An 86-residue minibinder against phosphate propanoyltransferase

A lysine on a loop of the bacterial enzyme phosphate propanoyltransferase, the target here, lies against a tyrosine, an aspartate and a glutamate from the second helix of the starting binder. The binder's fourth helix meets neighbouring strands and loops, and its C-terminal tail reaches a further patch. All structures and changes in binding described here come from computation, not measurement.

Target sequence: MKKIKAEISARHVHLSQQDAEKLFGKNFKFKKIKDLSQPGEFAAQESVEIVNKDRRLNIRIVGPVRSATQVELAMTDCYFLRVFPEIRVSGDIANTPGITIKGPKGSIKIKQGVIVPQRHLHISEVDAKKWKIKNKQKLKVRIKGKRALTFDDVVARVSKNYSTAIHLDTDEANAAGLLKCGTVDLEI

Starting binder, the first parent sequence: MSLEEVARAVFREEYGNGASVTSDSVDIRLLNRFYDYLEANSSRYSLADKKAAYLLLARLFGARDPDSFMARHFRNSAEVVDDDRF

Modelled complex:
């Protein structure tokens, strides 16, 4: 068992530069509210709404901009919006559903990019070597407490650029009684 | 200067001089000025100070239409300002 950092990722969107400009205006740059555990990533002050018919949800923006817009939902959000995407690793958005996104300056309809994020472990190459974890290896993470459980199918993502942490969505965190970011047990 | 006073000052030309507030638009220039200020000065203000400023802005943008995009935006900002779930 190794104690590792856990972050809880509420629904959020990564925007392309082009889409950010349609939503907020030309030359817009997001203003940071806080840094995230992965170097260079931040939660923005600004947010947008995602919309399906009469149903809308506020969604936080994670910057910096990316090459493609991606919306990451918990399954509870999917049921509310009536949008039922597959579970995917971030970046794997081909043949996923789209959605309407509304900002203060305009609205866009993306053709694809809505996923439920696969729970995953970001792990540095140093820690991966030390703990003998291979990229894409499926791991177990134990969370103790009054709603204790073990998550299977935590997918390892190994990179030089990663700070070691598990990422859970709000449904997963709620099921485990993990009320805020903290420390959990990696089974190795 | 309190963050509420900053918010009023930044948006005064749009909302304090008799200018009409539209339900679905905002002057992006003014929003940028407020968020630039907040980014540069965040450590001067508590979470409670930020929440108060967001609630003020929600009331200002919601005066004609409490269900306008910007009113909802600032109400949500106030609701989640102290939430570390991201």
């Amino acid at each position: 068992m190794k104690k590792i950092k856990a972050e809880i990722s509420a629904r959020h969107v990564h925007l392309s530069q082009q889409d950010a400009e349609k939503l907020f205006g030309k030359n817009f740059k997001f203003k940071k509210i806080k840094d995230l555990s992965q170097p260079g990533e931040f939660a923005a002050q600004e947010s947008v709404e995602i919309v399906n018919k009469d149903r809308r949800l506020n969604i936080r923006i994670v910057g910096p901009v990316r090459s493609a817009t991606q919306v990451e939902l918990a399954m509870t959000d999917c049921y509310f919006l009536r949008v039922f995407p597959e579970i995917r690793v971030s970046g794997d958005i081909a043949n996923t559903p789209g959605i309407t996104i509304k900002g203060p300056k305009g609205s866009i309809k993306i053709k694809q990019g809505v996923i439920v994020p696969q729970r995953h472990l970001h792990i540095s190459e140093v820690d991966a070597k030390k703990w003998k974890i291979k990229n894409k290896q499926k791991l177990k993470v134990r969370i103790k407490g009054k709603r204790a459980l073990t998550f299977d199918d935590v997918v390892a993502r190994v990179s030089k650029n990663y700070s070691t942490a598990i990422h859970l969505d709000t449904d997963e965190a709620n099921a485990a009684g993990l009320l805020k970011c903290g420390t959990v047990d990696l089974e190795i | 200067m309190s963050l509420e006073e900053v918010a009023r000052a930044v948006f005064r030309e749009e909302y304090g001089n008799g200018a009409s507030v539209t339900s679905d638009s905002v002057d992006i220039r003014l929003l940028n000025r407020f968020y630039d200020y907040l980014e540069a000065n965040s450590s001067r203000y508590s979470l409670a100070d930020k929440k108060a400023a967001y609630l003020l802005l929600a009331r200002l943008f919601g005066a004609r239409d409490p269900d306008s995009f910007m009113a909802r935006h600032f109400r949500n900002s106030a609701e989640v300002v102290d939430d570390d779930r991201f």

The first step is H73R, in the binder's fourth helix, where histidine rests against target E46 and hydrogen bonds to target S47. With H73R, the binder is predicted to hold the target far less firmly, and the parent sequence stays. The variant cannot be placed reliably on the target. Arginine may be too long for a site that takes a compact polar group.

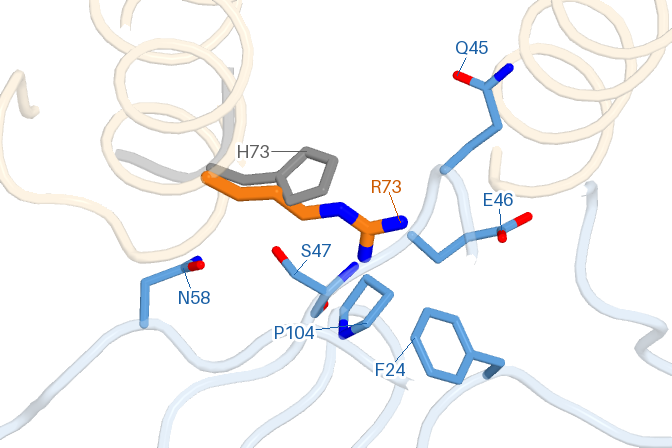
H73R laid onto the parent's pose near target Q45, E46 and S47, with the old side chain gray, the new one orange and target residues blue. These views use one predicted model apiece and draw its polar contacts as dashes; only those that persist from model to model count as bonds in the text.

Next is R72M, one residue earlier. The arginine forms a salt bridge with target E49 and lies along target R56, close to the like charges of both R56 and target K102. The R72M variant is modelled as a far worse binder than the parent sequence and is dropped. No dependable complex emerges. Methionine removes the repulsion but also the salt bridge, which suggests that the pairing with E49 matters more.

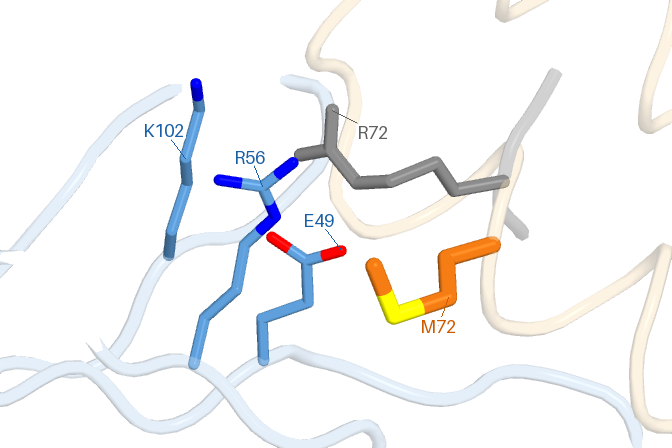
R72M laid onto the parent's pose, with target E49, R56 and K102.

Y35F removes a hydroxyl from the second helix, where the tyrosine sits against target K31, Q45 and E46. The predicted affinity of the variant comes out ahead, and it becomes the parent sequence. Phenylalanine keeps the same neighbours. Binder H73 gains a hydrogen bond to the backbone of target S47, while binder R85 loses those to the backbone of target L178 and L179. The ring probably covers the nonpolar stems of its neighbours without the cost of burying a hydroxyl.

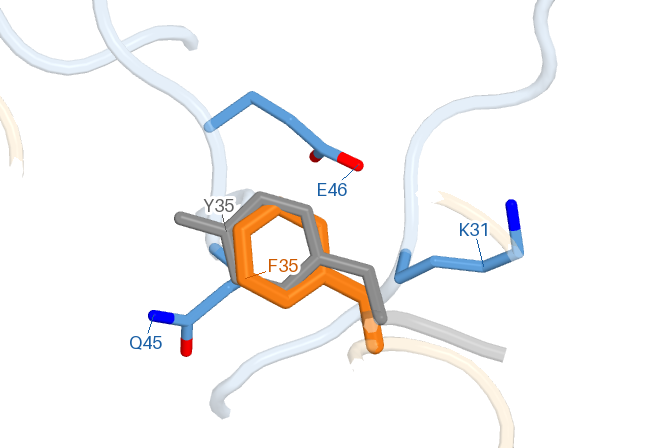
Y35F with target K31, Q45 and E46.

Y54E falls in the third helix, where the tyrosine now only grazes target Q45. Once Y54E is in the sequence, affinity is expected to be much lower, so the swap is set aside. The binder finds no convincing placement. So light a contact does not explain this; the ring may help support the binder's own fold.

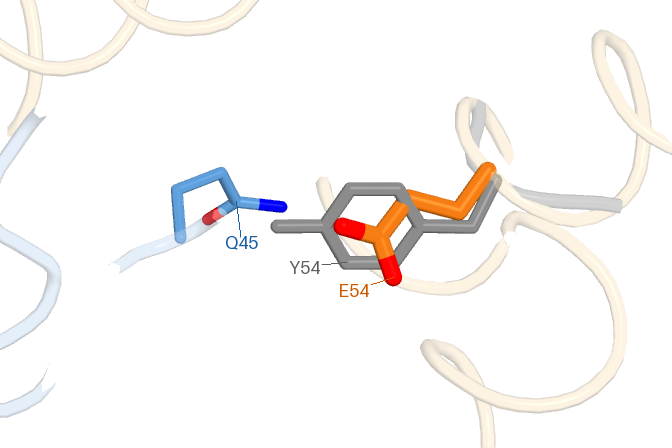
Y54E laid onto the parent's pose, beside target Q45.

In the tail, R85Y replaces an arginine that leans on target I8 and T170. The computed consequence is weakened binding, and arginine stays. Tyrosine keeps those neighbours, adds target A10 and makes a backbone hydrogen bond to target R60. These contacts do not account for the loss, though a flexible, charged side chain may suit the spot better than a rigid ring.

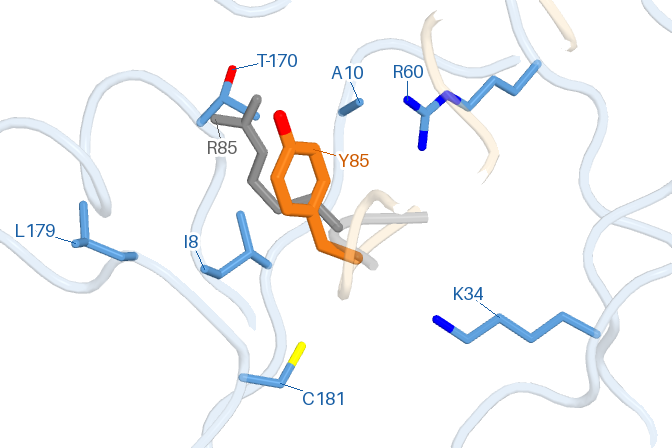
R85Y with target residues including I8, A10, R60 and T170.

H73N changes the histidine that now hydrogen bonds to both the side chain and the backbone of target S47. The predicted binding call is a loss, and the parent sequence is kept. Asparagine preserves the hydrogen bonds, but the binder shifts: its F35 leaves target E46 and its N32 leaves target F28. Hydrogen bonding alone seems insufficient, and the shape of the ring may help set the binder's position.

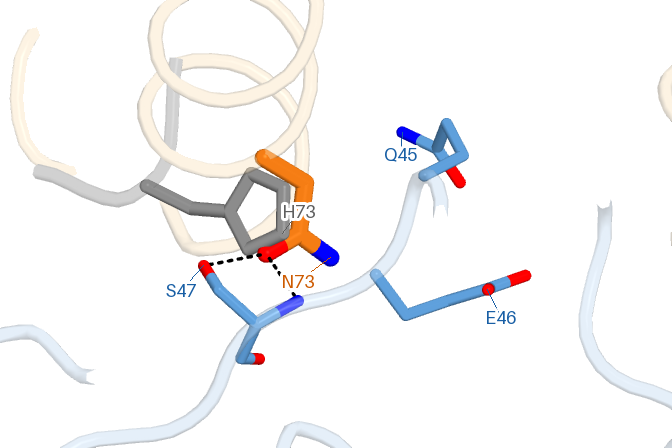
H73N with target Q45, E46 and S47.

D36W swaps the second-helix aspartate that lies against target K31 and forms a salt bridge with it. The binder is predicted to hold the target much less firmly, and the swap is discarded. No trustworthy arrangement is found. Tryptophan gives up the charge pairing and adds considerable bulk, and either could be responsible.

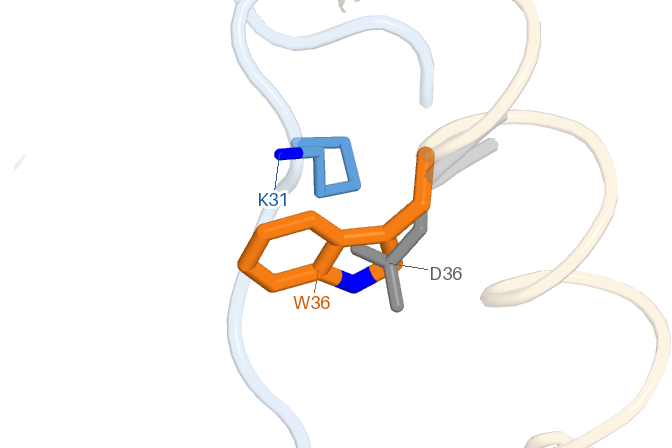
D36W beside target K31.

T22S trims a methyl group from a binder loop residue with no lasting contact with the target. The variant is modelled as a better binder and takes over as the parent sequence, now Y35F/T22S. Serine also stays clear of the target. Elsewhere, binder L31 comes to rest on target P104, while tail residues D84 and R85 let go of target K180 and T170. Any benefit is presumably indirect, perhaps through how the loop leads into the second helix.

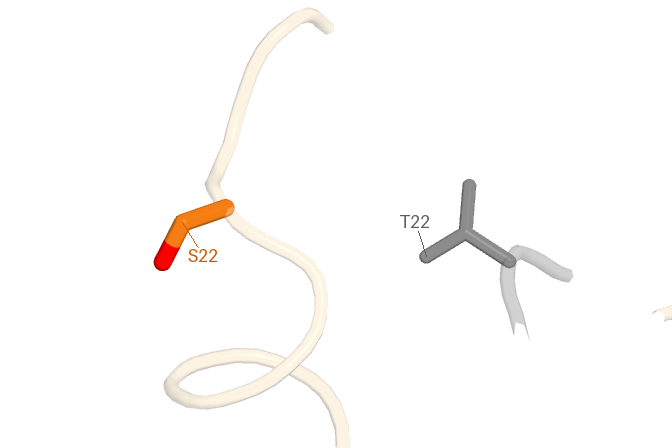
T22S, with the old binder laid onto the new pose and no target residue near enough to draw.

F69Y adds a hydroxyl to a fourth-helix ring nestled among target V48, E49, K102, G103 and P104. Its predicted affinity comes out far behind, and phenylalanine stays. Tyrosine hydrogen bonds to the backbone of target S47 but, of its old neighbours, keeps only G103 and P104. Binder H73 loses its own bond to that backbone, and binder I28 leaves target F24 and F28. The hydroxyl appears to unseat the ring and compete with H73.

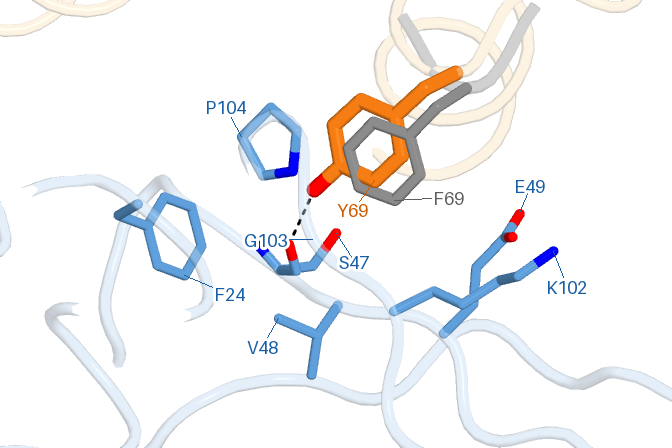
F69Y with target residues including S47, V48, E49, K102, G103 and P104.

H73S puts a small hydroxyl side chain in place of the histidine bonded to target S47. With serine there, affinity is expected to be much lower, and the swap is not kept. Serine merely brushes target Q45, E46 and S47, and the binder moves, drawing its I28 and L31 away from target P104. Taken with arginine and asparagine, this suggests the position needs a polar group of about histidine's reach.

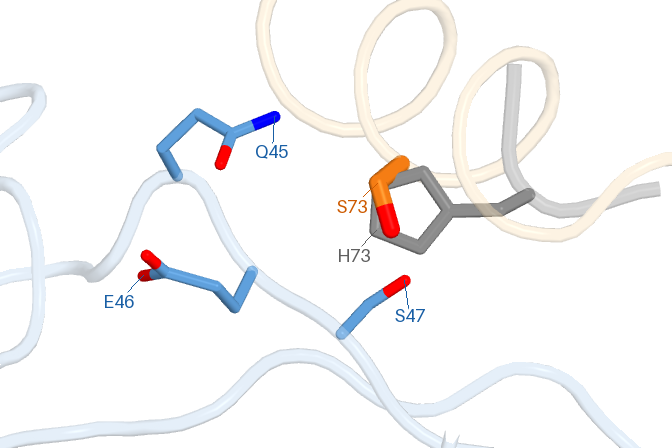
H73S with target Q45, E46 and S47.

L38F enlarges a second-helix leucine that touches target Q45. The modelled consequence is weakened binding, so leucine remains. Phenylalanine touches the same glutamine and finds no new partner, while binder R85 regains target T170. The contacts offer no clear cause, although the larger ring may fit less comfortably within the binder.

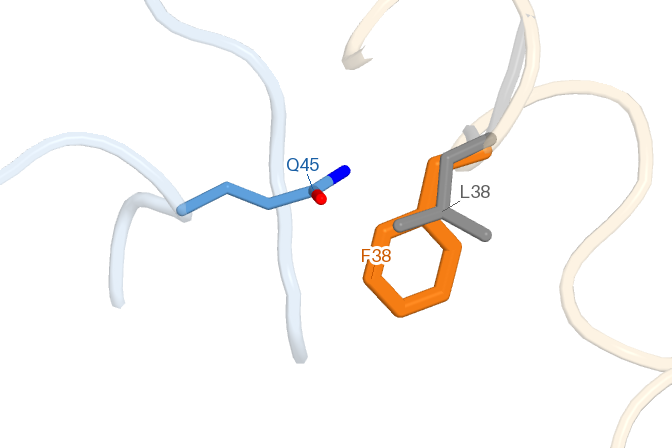
L38F beside target Q45.

F69I replaces the ring held among target V48, E49 and K102 to P104 with a branched aliphatic side chain. The predicted call is a large loss, and the parent sequence stands. The complex cannot be modelled with confidence. Isoleucine is nonpolar but shorter and not flat; together with the tyrosine result, this points to a site fitted to a plain aromatic ring.

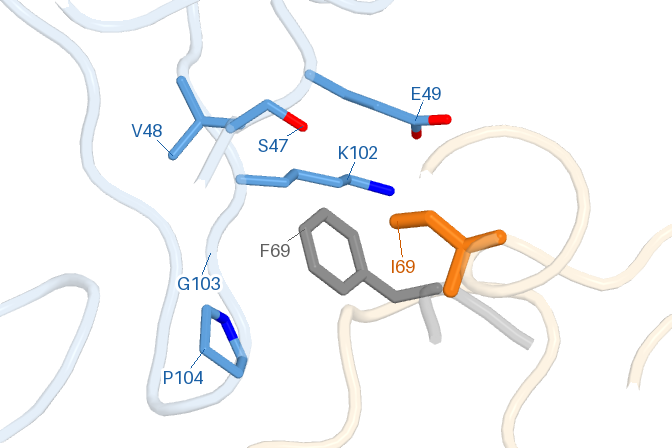
F69I with target S47, V48, E49, K102, G103 and P104.

F35L exchanges the ring lying against target K31, Q45 and E46 for leucine. The binder is computed to hold the target far less firmly, and the swap is rejected. Its placement on the target becomes uncertain. Leucine probably lacks the broad face needed to span these side chains.

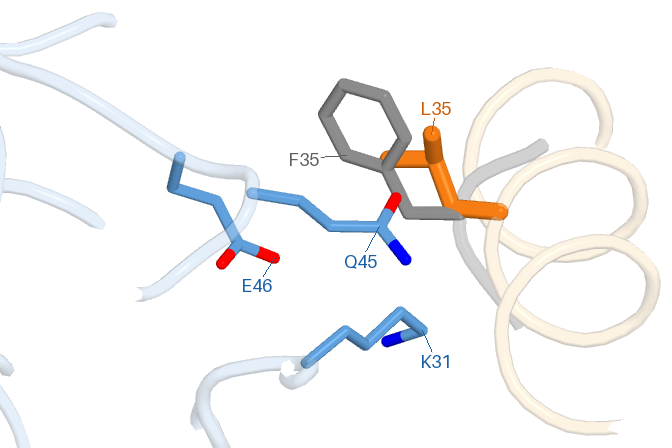
F35L with target K31, Q45 and E46.

F35Y returns the hydroxyl to that same ring against target K31, Q45 and E46, this time with S22 in the binder. The variant is predicted to be a far worse binder than the parent sequence, which is retained. Tyrosine keeps those neighbours, but binder I28 loses target F24, binder D36 lies less closely against target K31, and binder H73 loses its bond to the backbone of target S47. That bond appeared when the hydroxyl was removed, so the hydroxyl may disturb the surrounding fit.

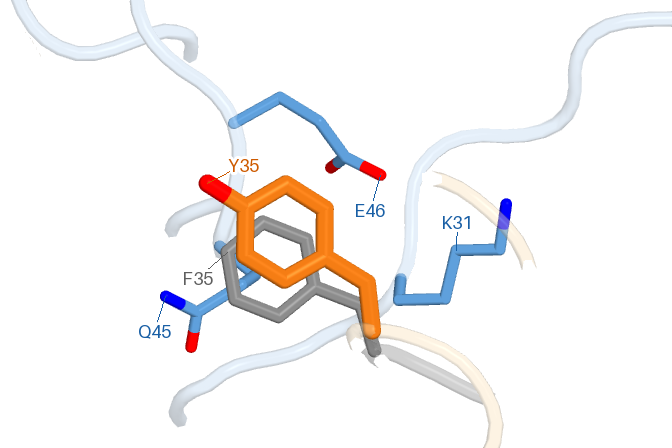
F35Y with target K31, Q45 and E46.

I28V shortens a second-helix isoleucine that touches target F24, F28 and P104. Its modelled affinity comes out ahead, and the parent sequence becomes Y35F/T22S/I28V. Valine keeps target F28 and P104 and trades target F24 for K105, while binder F86 gains a backbone hydrogen bond to target K34. The smaller side chain may let the helix settle more easily onto this nonpolar patch.

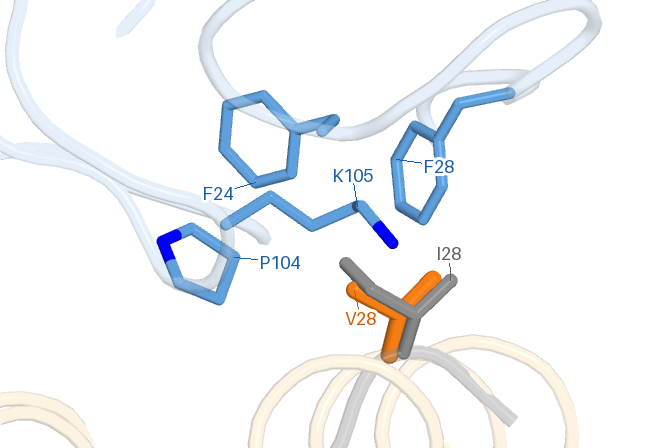
I28V with target F24, F28, P104 and K105.

N32E, one turn along, alters an asparagine that rests on target F28 and hydrogen bonds to target K31. Once it is in the sequence, affinity is expected to be lower, so asparagine stays. Glutamate still touches F28, but loses the hydrogen bond and forms no salt bridge with the lysine. The tail also loses backbone hydrogen bonds to target A10 and K34. The longer side chain probably puts its charge in the wrong place to pair.

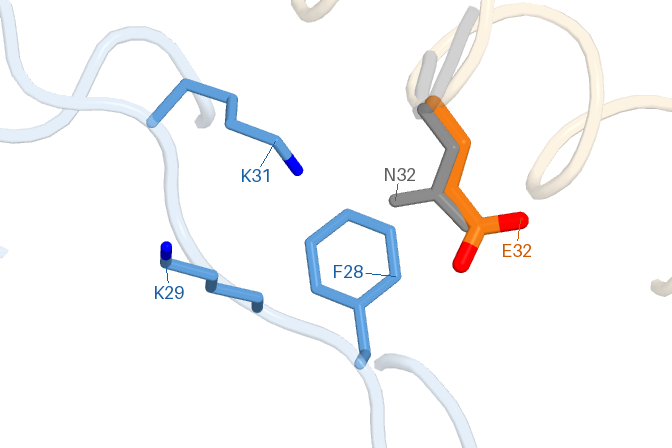
N32E with target F28, K29 and K31.

F35D puts a short acid in place of the ring against target K31, Q45 and E46. The predicted consequence is greatly weakened binding, and the swap is dropped. No reliable bound structure results. Although K31 offers a positive charge, aspartate gives up the ring's surface, as leucine did, and may also be repelled by E46.

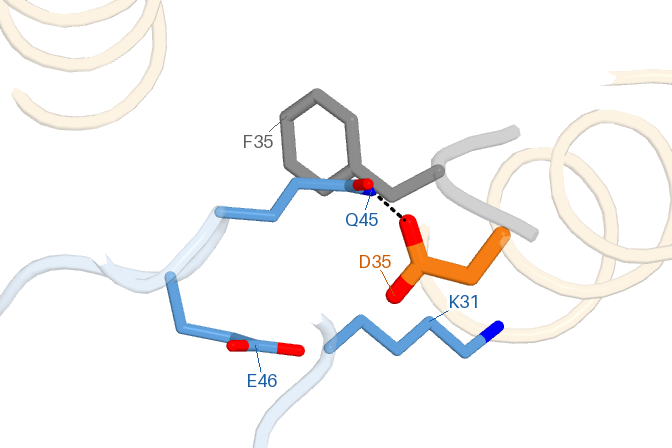
F35D with target K31, Q45 and E46.

L31E places a charge in the binder's second helix, where leucine rests on target P104. The computed call is a large loss, leaving the parent sequence unchanged. Glutamate leaves the proline and only skims target E46, and binder H73 loses its bond to the backbone of target S47. Trading a nonpolar contact for an acid near another acid is the likely cost.

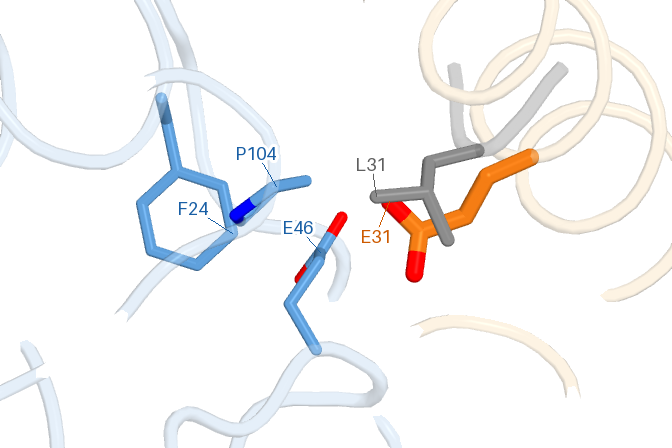
L31E with target F24, E46 and P104.

The best design overall is Y35F/T22S/I28V. It is predicted to bind far better than the starting binder, and its interface is modelled with confidence.

Final sequence: MSLEEVARAVFREEYGNGASVSSDSVDVRLLNRFFDYLEANSSRYSLADKKAAYLLLARLFGARDPDSFMARHFRNSAEVVDDDRF

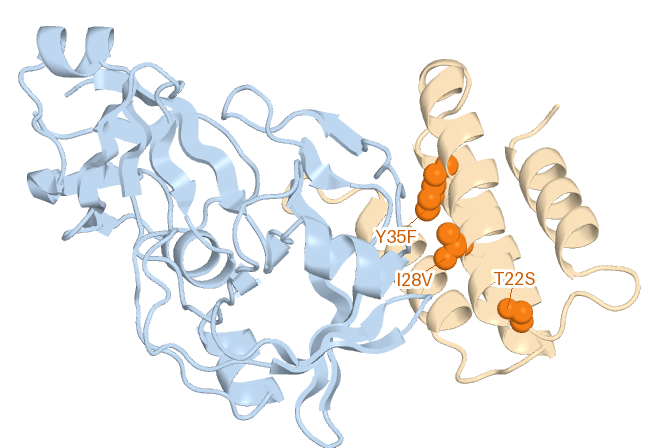
The final complex, with the target pale blue, the binder pale orange and side chains that differ from the start as orange spheres.

Against this target, the predictions favor phenylalanine at binder positions 35 and 69, the first across target K31, Q45 and E46 and the second between target V48 and P104. They favor modest nonpolar side chains, binder V28 and L31, over target P104. Around these, the preferred polar pairings are binder H73 with target S47, binder R72 with target E49, and binder N32 and D36 with target K31. Binder L38, Y54 and R85 are best left in place, and serine is preferred at binder position 22, though the contacts explain these preferences poorly.

The predictions disfavor a hydroxyl on either phenylalanine, replacing either with a smaller side chain, moving away from histidine's size at binder position 73, giving up either salt bridge, and introducing acids at binder positions 31, 32, 35 or 54, even where a target lysine lies close by.